Designing a Minibinder Against MSS4

The starting design was an 88-residue minibinder directed at the guanine nucleotide exchange factor MSS4. All structures here were modeled, so every effect on binding is a prediction rather than a measurement.

Target sequence: MEPAEQPSELVSAEGRNRKAVLCQRCGSRVLQPGTALFSRRQLFLPSMRKKPALSDGSNPDGDLLQEHWLVEDMFIFENVGFTKDVGNIKFLVCADCEIGPIGWHCLDDKNSFYVALERVSHE

Starting binder sequence: PIFDYLPNTLDELLDQLLENGLISESEIEEIKEILKEKGTYRKRKRMPDGTIYDFKIFVLKDFDFPGFKDGDYVLVFSLKKRKPEDDN

Modelled complex:
């Protein structure tokens, strides 16, 4: 049995985050439970690297990530920072410890903010 | 409404904060100097209607994002809104 599925421990029957979404580094809350929708969409996010940080050697510029929390209003976030524009995109970072990018926003779709499941914790 | 559009530059961010009463005109040069010296600025502002805004402006350093240069001031902002708690 090998279905394409949502991670059931994290995603409710309604498709929302069962758990709070937290910064992996400092634990600051990014989203309350029930406030985002699970979205399976391929988005490219730059690597979470620090100067002159560890080199992983596998993907020098970033990752194609498949699973995201979709948020429709920036004020739903608790502790998220938004970068300047990089082309038509803003990246999202933790507002408390400044690590990132943890998410992605296309300026052309102003009510859609994505936070990558792999770049956050859930409690 | 605050942020009819998301700002791209520090000047755009400061203009929107000023227009919405979150900072005063006299604070603009102070904020720029604090950002230059410390790389971060935070302010908590209670509005006349009791709403509280907690905002932060910071510069990404020690990060190597594609399209960003080390040592550039890469503007990042956050804005958190909280309603007054005492409705009773």
């Amino acid at each position: 049995m090998e279905p394409a599925e949502q991670p059931s421990e994290l995603v409710s029957a309604e498709g929302r985050n069962r758990k709070a979404v937290l910064c992996q580094r400092c634990g600051s809350r990014v989203l309350q439970p029930g406030t985002a929708l699970f979205s399976r969409r391929q988005l490219f996010l730059p690597s979470m690297r620090k100067k002159p940080a560890l080199s992983d050697g596998s993907n020098p510029d970033g990752d194609l990530l498949q699973e995201h929390w979709l948020v429709e209003d920036m004020f739903i976030f608790e502790n998220v920072g938004f970068t300047k524009d990089v082309g038509n995109i803003k990246f999202l970072v933790c507002a408390d410890c400044e690590i990132g990018p943890i998410g992605w926003h296309c300026l052309d779709d102003k009510n859609s903010f994505y936070v990558a499941l792999e770049r956050v914790s859930h409690e | 409404p605050i942020f009819d559009y998301l700002p791209n530059t520090l000047d755009e961010l400061l203009d929107q904060l000023l227009e919405n009463g979150l900072i005063s005109e006299s604070e603009i040069e102070e904020i720029k100097e604090i950002l230059k010296e410390k790389g971060t600025y935070r302010k908590r502002k209670r509005m006349p209607d009791g709403t509280i805004y907690d905002f932060k402006i910071f510069v990404l350093k020690d990060f190597d994002f594609p399209g960003f240069k080390d040592g550039d001031y890469v503007l990042v902002f956050s804005l958190k809104k909280r309603k007054p708690e005492d409705d009773n």

The binder's third strand lay alongside a target strand, with L75 and F77 hydrogen-bonded, backbone to backbone, to target K84 and F82. Farther along, binder L79 and K81 rested against the helical target residue F75. From the second strand, K56 formed a salt bridge with target E98 and a hydrogen bond to the backbone of target A95. The N-terminal loop touched target M74, D85 and K90, while the loop carrying binder F65 and F68 covered a largely nonpolar patch including target V86, V93 and P101.

Each variant was compared with the parent sequence, meaning the best design up to that point. Mutated positions always belong to the binder.

1. Changing F to M at position 58, in the second strand, lowered predicted affinity. The ring had lain against target E98, whereas methionine contacted target A95. Binder K56 switched its salt bridge from target E98 to D96, and the backbone bond between binder L75 and target K84 disappeared. A flat ring may support its neighbors better than a flexible chain does.

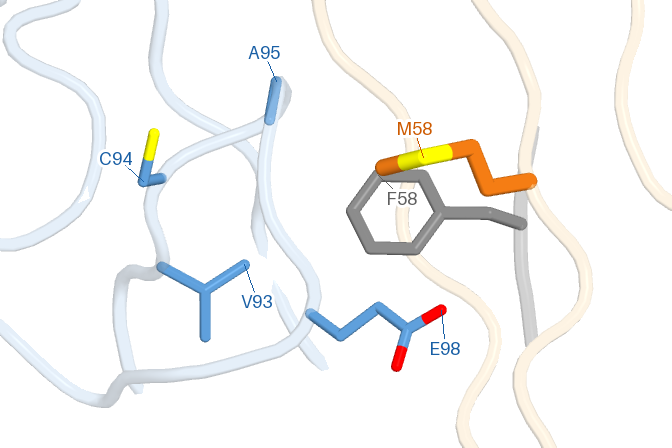
F to M at position 58 near target V93, A95 and E98, with the old side chain gray, the new one orange and target residues blue. The close-ups each come from a single predicted structure, whose polar contacts are dashed; the text follows the consensus of the predictions, so the two can differ.

2. This variant combined F to M at position 58, F to R at position 68 and K to M at position 81. Predicted affinity was much lower. M58 reached target A95 and E98, and M81 still met target F75, but R68 lost the loop's contacts with target K84 and V86. Arginine plausibly suits a lysine and a valine poorly, although its effect was not isolated.

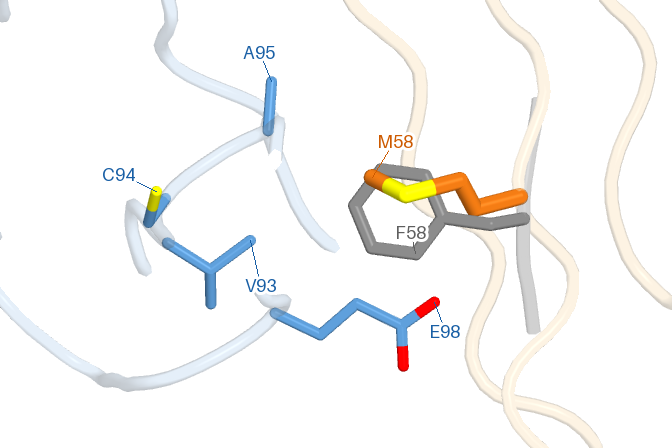
F to M at position 58, with target V93, C94, A95 and E98.

3. With K to Y at position 56, predicted affinity fell sharply. Tyrosine leaned on target A95 but reproduced neither the hydrogen bond to that residue's backbone nor the salt bridge with target E98. This acidic target loop appears to favor a positively charged hydrogen-bond donor.

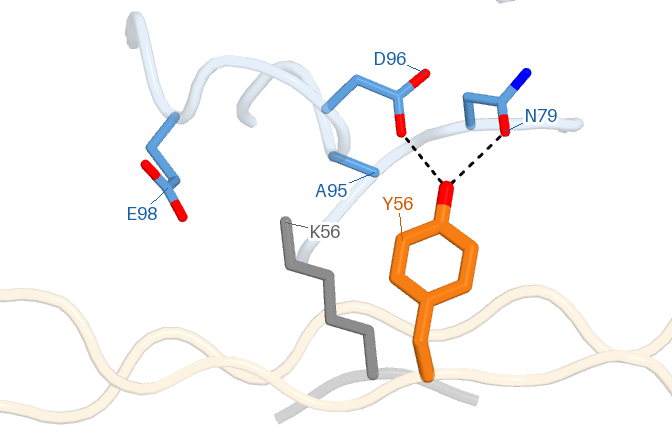
K to Y at position 56, beside target A95, D96 and E98.

4. Three mutations, K to Q at position 56, L to H at position 60 and F to Y at position 68, together gave lower predicted affinity. Q56 only grazed target A95, losing both of lysine's polar interactions. H60 added a hydrogen bond to target E98, while Y68 kept contact with target K84 but not V86. Losing the charge at 56 may again have mattered, but the other mutations could share responsibility.

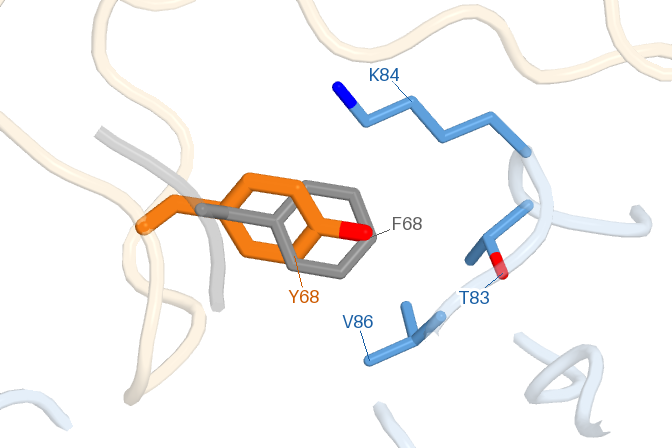
F to Y at position 68, with target T83, K84 and V86.

5. Predicted affinity was higher with D to V at position 64. Both side chains only brushed target R49, so the loop residue's own contacts did not explain the gain. Elsewhere, binder Y53, F63 and V74 picked up contacts with target F75, G100 and T83, respectively, suggesting a subtle change in how the binder sat. This variant became the parent sequence.

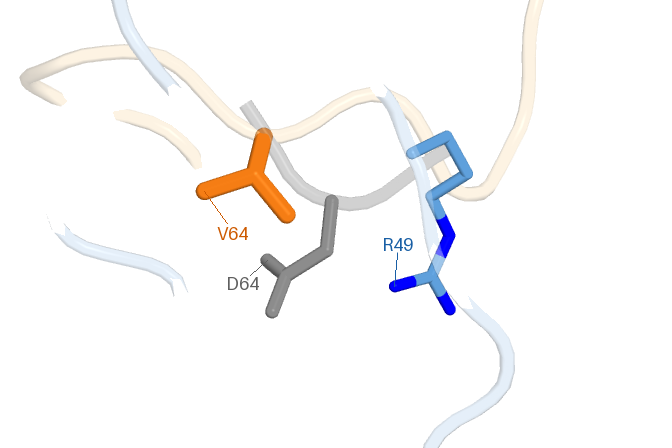
D to V at position 64, near target R49.

6. Replacing K with R at position 80, in the third strand, left predicted affinity essentially unchanged. Arginine kept lysine's contact with target E78 and added a salt bridge to it. An exposed ion pair competes with water, which may explain the lack of benefit. The parent sequence was retained.

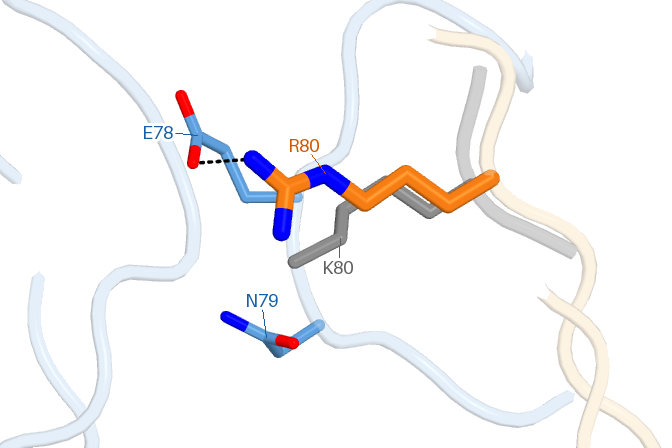
K to R at position 80, with target E78 and N79.

7. The combination of N to E at position 8, R to T at position 42 and F to I at position 63 greatly lowered predicted affinity. N8 had hydrogen-bonded to the backbone of target D85, whereas E8 placed a negative charge beside that aspartate. T42 lost a faint contact with target D96, and I63 no longer reached target G100. The binder shifted and lost its backbone bond to target K84. Repulsion and poorer packing could both have contributed.

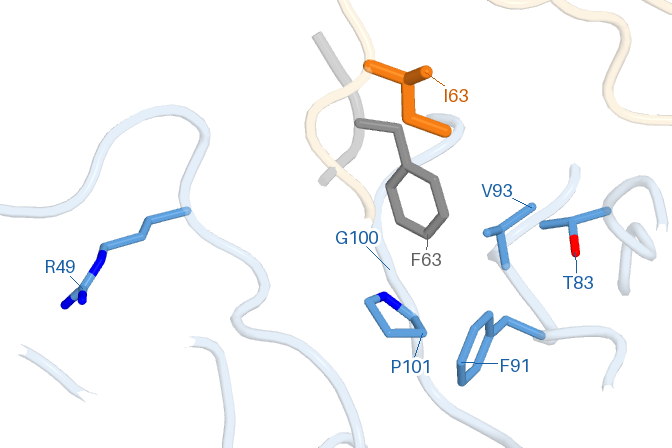
F to I at position 63, with target residues including V93, G100 and P101.

8. For F to L at position 77, L to P at position 79 and K to R at position 80, all in the third strand, predicted affinity was far lower. L77 contacted target F75 instead of F82, P79 remained against target F75, and R80 left target E78. The backbone bonds to target F82 and K84 both vanished, suggesting that the strand pairing had been disrupted.

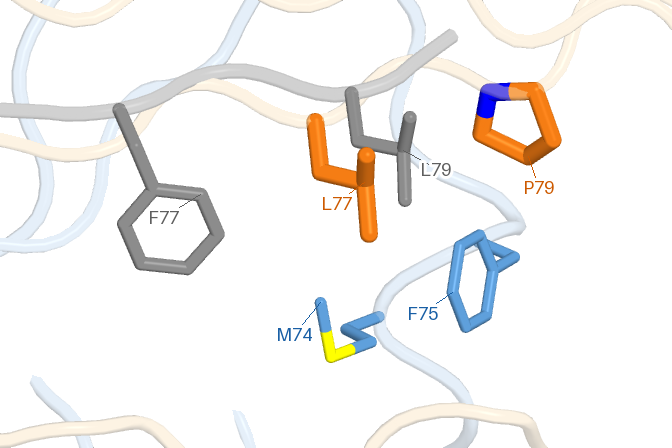
F to L at position 77 and L to P at position 79 near target M74 and F75, with the old binder overlaid on the new pose.

9. On its own, L to P at position 79 gave lower predicted affinity. Proline kept the contact with target F75 and also reached target F82, but binder F77 stopped packing against F82. Proline restricts the backbone and lacks an amide hydrogen, so it may have distorted the strand.

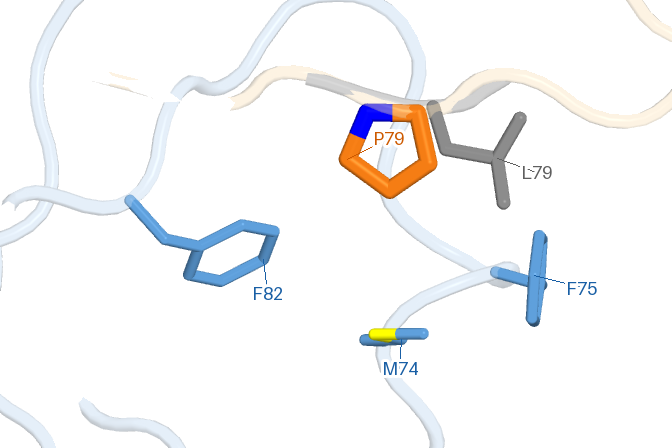
L to P at position 79, with target M74, F75 and F82.

10. The single mutation F to L at position 77 produced much lower predicted affinity. Phenylalanine had both packed against target F82 and bonded to its backbone, whereas leucine only skimmed target V80, G81 and F82. The bond between binder L75 and target K84 was lost too. The aromatic ring probably helped hold the strands together, so a side-chain change could cost backbone bonds.

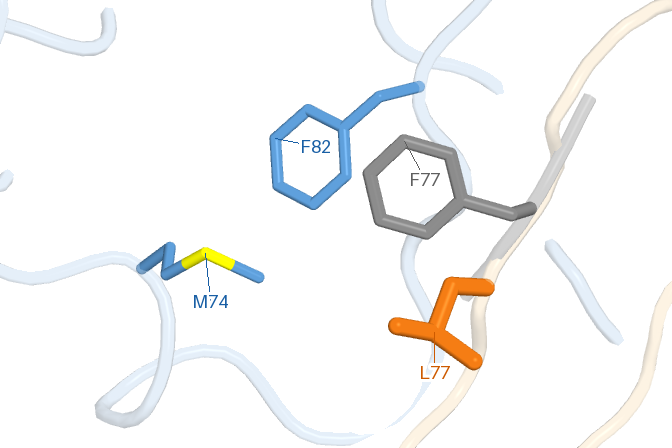
F to L at position 77, with target M74 and F82.

11. Predicted affinity dropped when L was changed to K at position 60, in the second strand. Leucine had lightly touched target V93 and E98. Lysine hydrogen-bonded to the backbone of E98 but formed no salt bridge. The new bond may not have repaid the cost of drawing a charged group out of water.

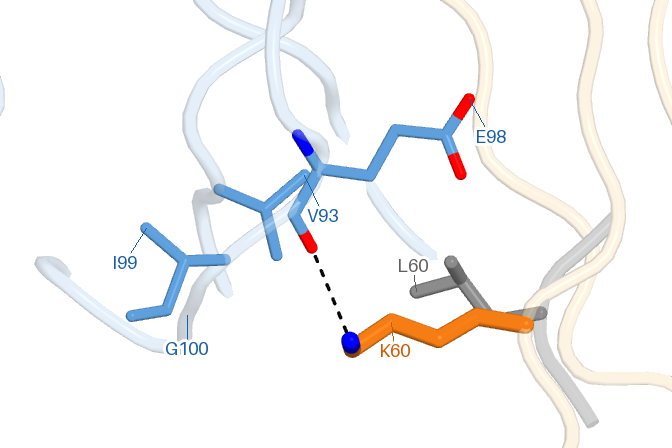
L to K at position 60, with target V93, E98, I99 and G100.

12. A variant carrying F to I at position 65, S to I at position 78 and K to R at position 80 had far lower predicted affinity. Residue 65 traded target F91 for M48, residue 78 stayed marginal, and R80 hydrogen-bonded to target N79 instead of contacting E78. Binder Y53 and K81 both lost target F75. Since R80 alone had been neutral, one or both isoleucines were the likelier cause.

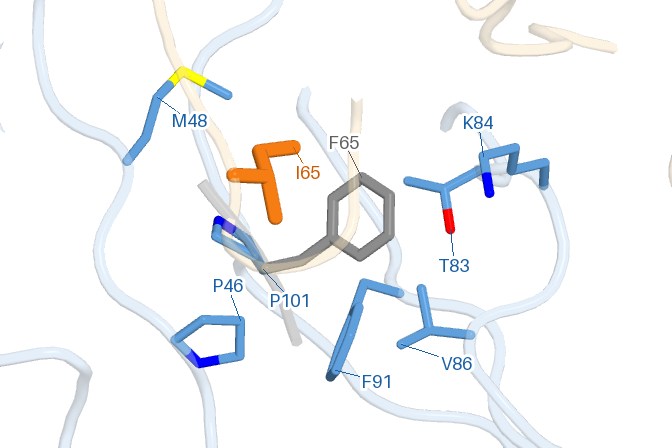
F to I at position 65, with target residues including P46, M48 and F91.

13. Changing K to Y at position 81, in the third strand, made predicted affinity much lower. Lysine had lain against target F75, but tyrosine found no lasting partner, and binder Y53 lost F75 as well. A long, flexible, positive side chain can drape over an aromatic ring, which the stiffer tyrosine apparently could not do here.

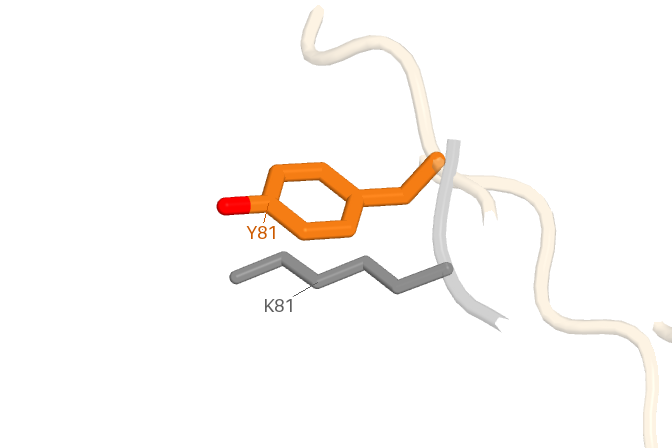
K to Y at position 81, with the old binder overlaid on the new pose and no target residue close enough to draw.

14. A large fall in predicted affinity followed N to Y at position 8. Tyrosine still touched target D85 but lost the hydrogen bond to its backbone, and binder Y53 and K81 came away from target F75. Asparagine's small amide seems suited to fastening the N-terminal loop, a job that glutamate had not done either.

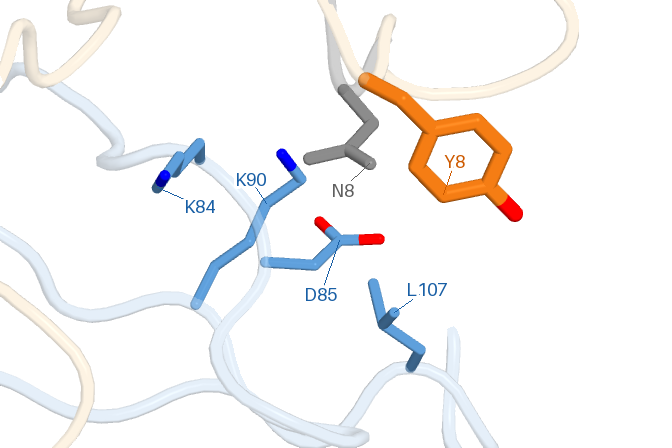
N to Y at position 8, with target K84, D85 and K90.

15. With L to I at position 75, predicted affinity was lower. The backbone bond to target K84 gave way to glancing contacts with target F82, T83 and K84. Farther along the strand, binder K80 and K81 lost target E78 and F75. Isoleucine branches closer to the backbone than leucine, which may have altered how the strand sat.

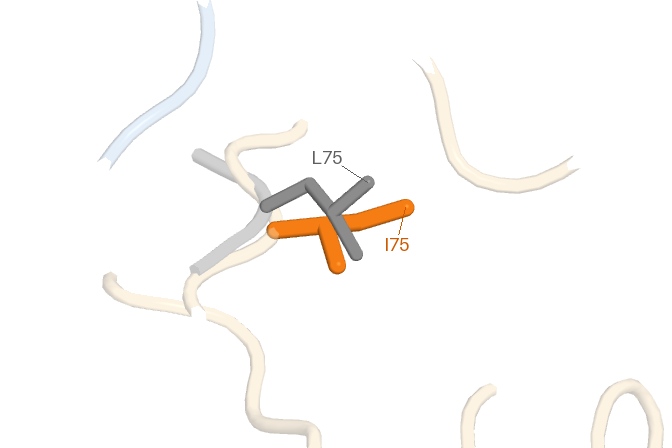
L to I at position 75, with no target residue close enough to draw.

16. Together, F to L at position 65, V to A at position 76 and K to R at position 81 gave higher predicted affinity. L65 met target P46 where phenylalanine had met F91. A76 kept only faint contact with target F82 and T83, while R81 preserved the contact with target F75. Smaller side chains may have eased the fit, and arginine can stack on aromatic rings, but no mutation was tested alone. This variant became the parent sequence.

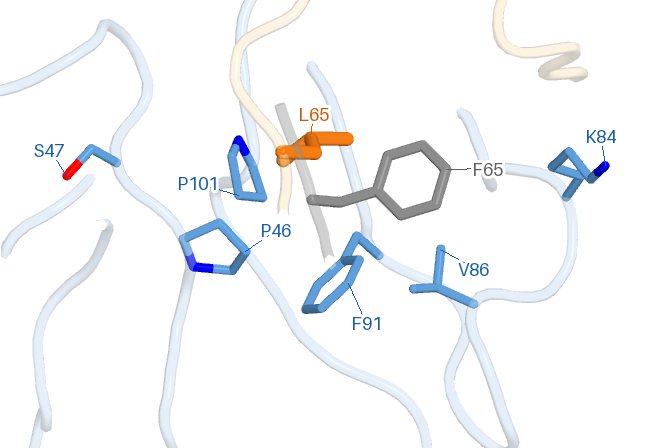
F to L at position 65, with target residues including P46, F91 and P101.

17. Predicted affinity was lower for D to N at position 62, L to P at position 79 and K to R at position 80. The loop residue N62 newly brushed target R49, K50 and K51, P79 stayed against target F75, and R80 kept the salt bridge that K80 now made with target E78. These contacts explained little, though proline at 79 had been unfavorable alone.

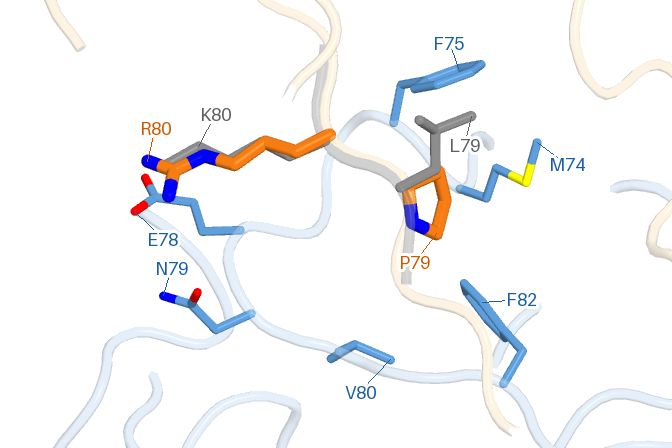
L to P at position 79 and K to R at position 80, with target residues including F75, E78 and F82.

18. Substituting L with K at position 6, in the N-terminal loop, lowered predicted affinity. Leucine had packed against target K90, which the new lysine scarcely reached. Binder Y5 gained contacts with target M74 and K90, but binder F3 lost M74 and binder F77 lost its packing against target F82. A nonpolar residue probably suits the hydrocarbon stem of K90 better than another positive charge does.

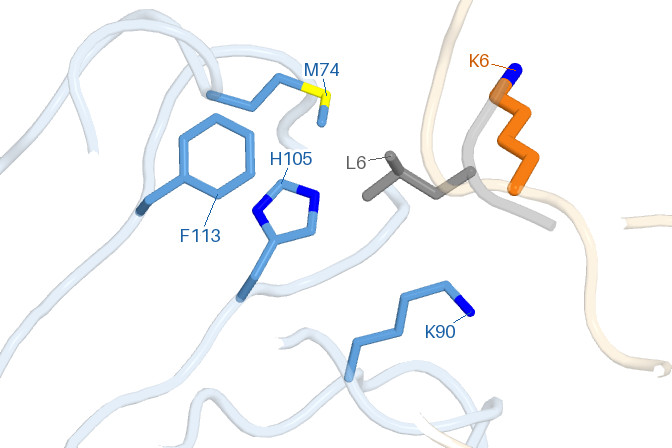
L to K at position 6, with target M74, K90, H105 and F113.

19. In the current parent sequence, K to R at position 80 left predicted affinity about the same. Arginine still touched target E78 but lacked the salt bridge that lysine made. Gaining this bridge in variant 6 had mattered just as little, suggesting that it contributed little. Lysine was kept.

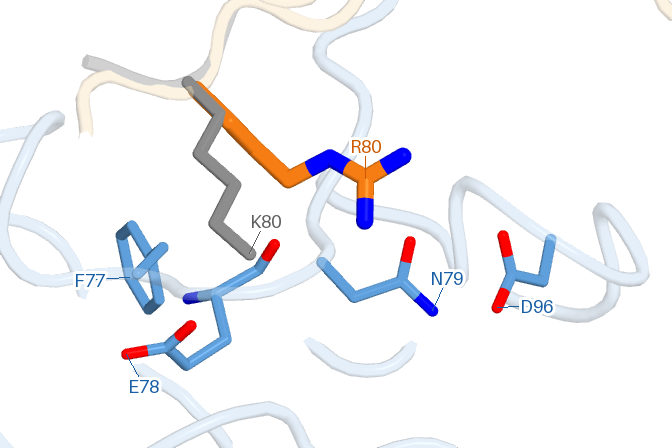
K to R at position 80, with target F77, E78, N79 and D96.

The best design overall was variant 16, with much higher predicted affinity than the starting design and a confidently modeled interface. It carried D to V at position 64, F to L at position 65, V to A at position 76 and K to R at position 81.

Final binder sequence: PIFDYLPNTLDELLDQLLENGLISESEIEEIKEILKEKGTYRKRKRMPDGTIYDFKIFVLKDFVLPGFKDGDYVLAFSLKRRKPEDDN

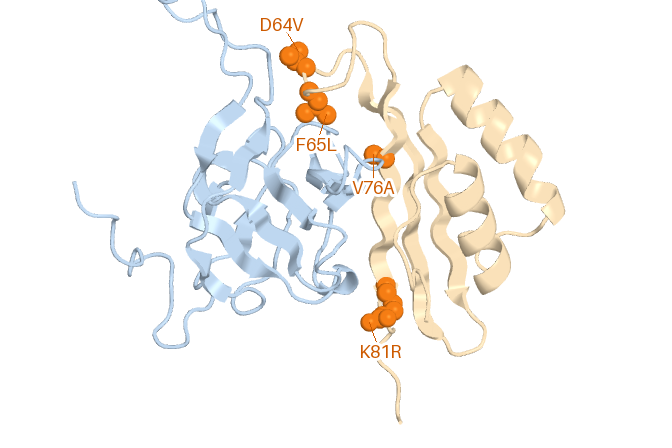
The final complex, with the target pale blue, the binder pale orange and side chains that differ from the start shown as orange spheres.

Against MSS4, the predictions favored a binder strand paired with target F82 and K84, with leucine at 75 and phenylalanine at 77. They favored leucine at 79 and a long, positive side chain at 81 against target F75. The target loop from A95 to E98 was best served by lysine at 56, an aromatic ring at 58 and leucine at 60. In the N-terminal loop, leucine at 6 suited target K90, and asparagine at 8 suited the backbone of target D85.

The loop from 63 to 68 did best with nonpolar residues, including valine at 64. Support for its phenylalanines at 63 and 68 and leucine at 65, as for alanine at 76 and arginine over lysine at 81, came only from combined mutations. Position 80 accepted lysine or arginine.

The predictions argued against proline at 79, lysine at 6 or 60, and tyrosine at 8, 56 or 81. Even conservative swaps at 58, 75 and 77 lowered predicted affinity, and each came with a loss of backbone pairing to the target strand.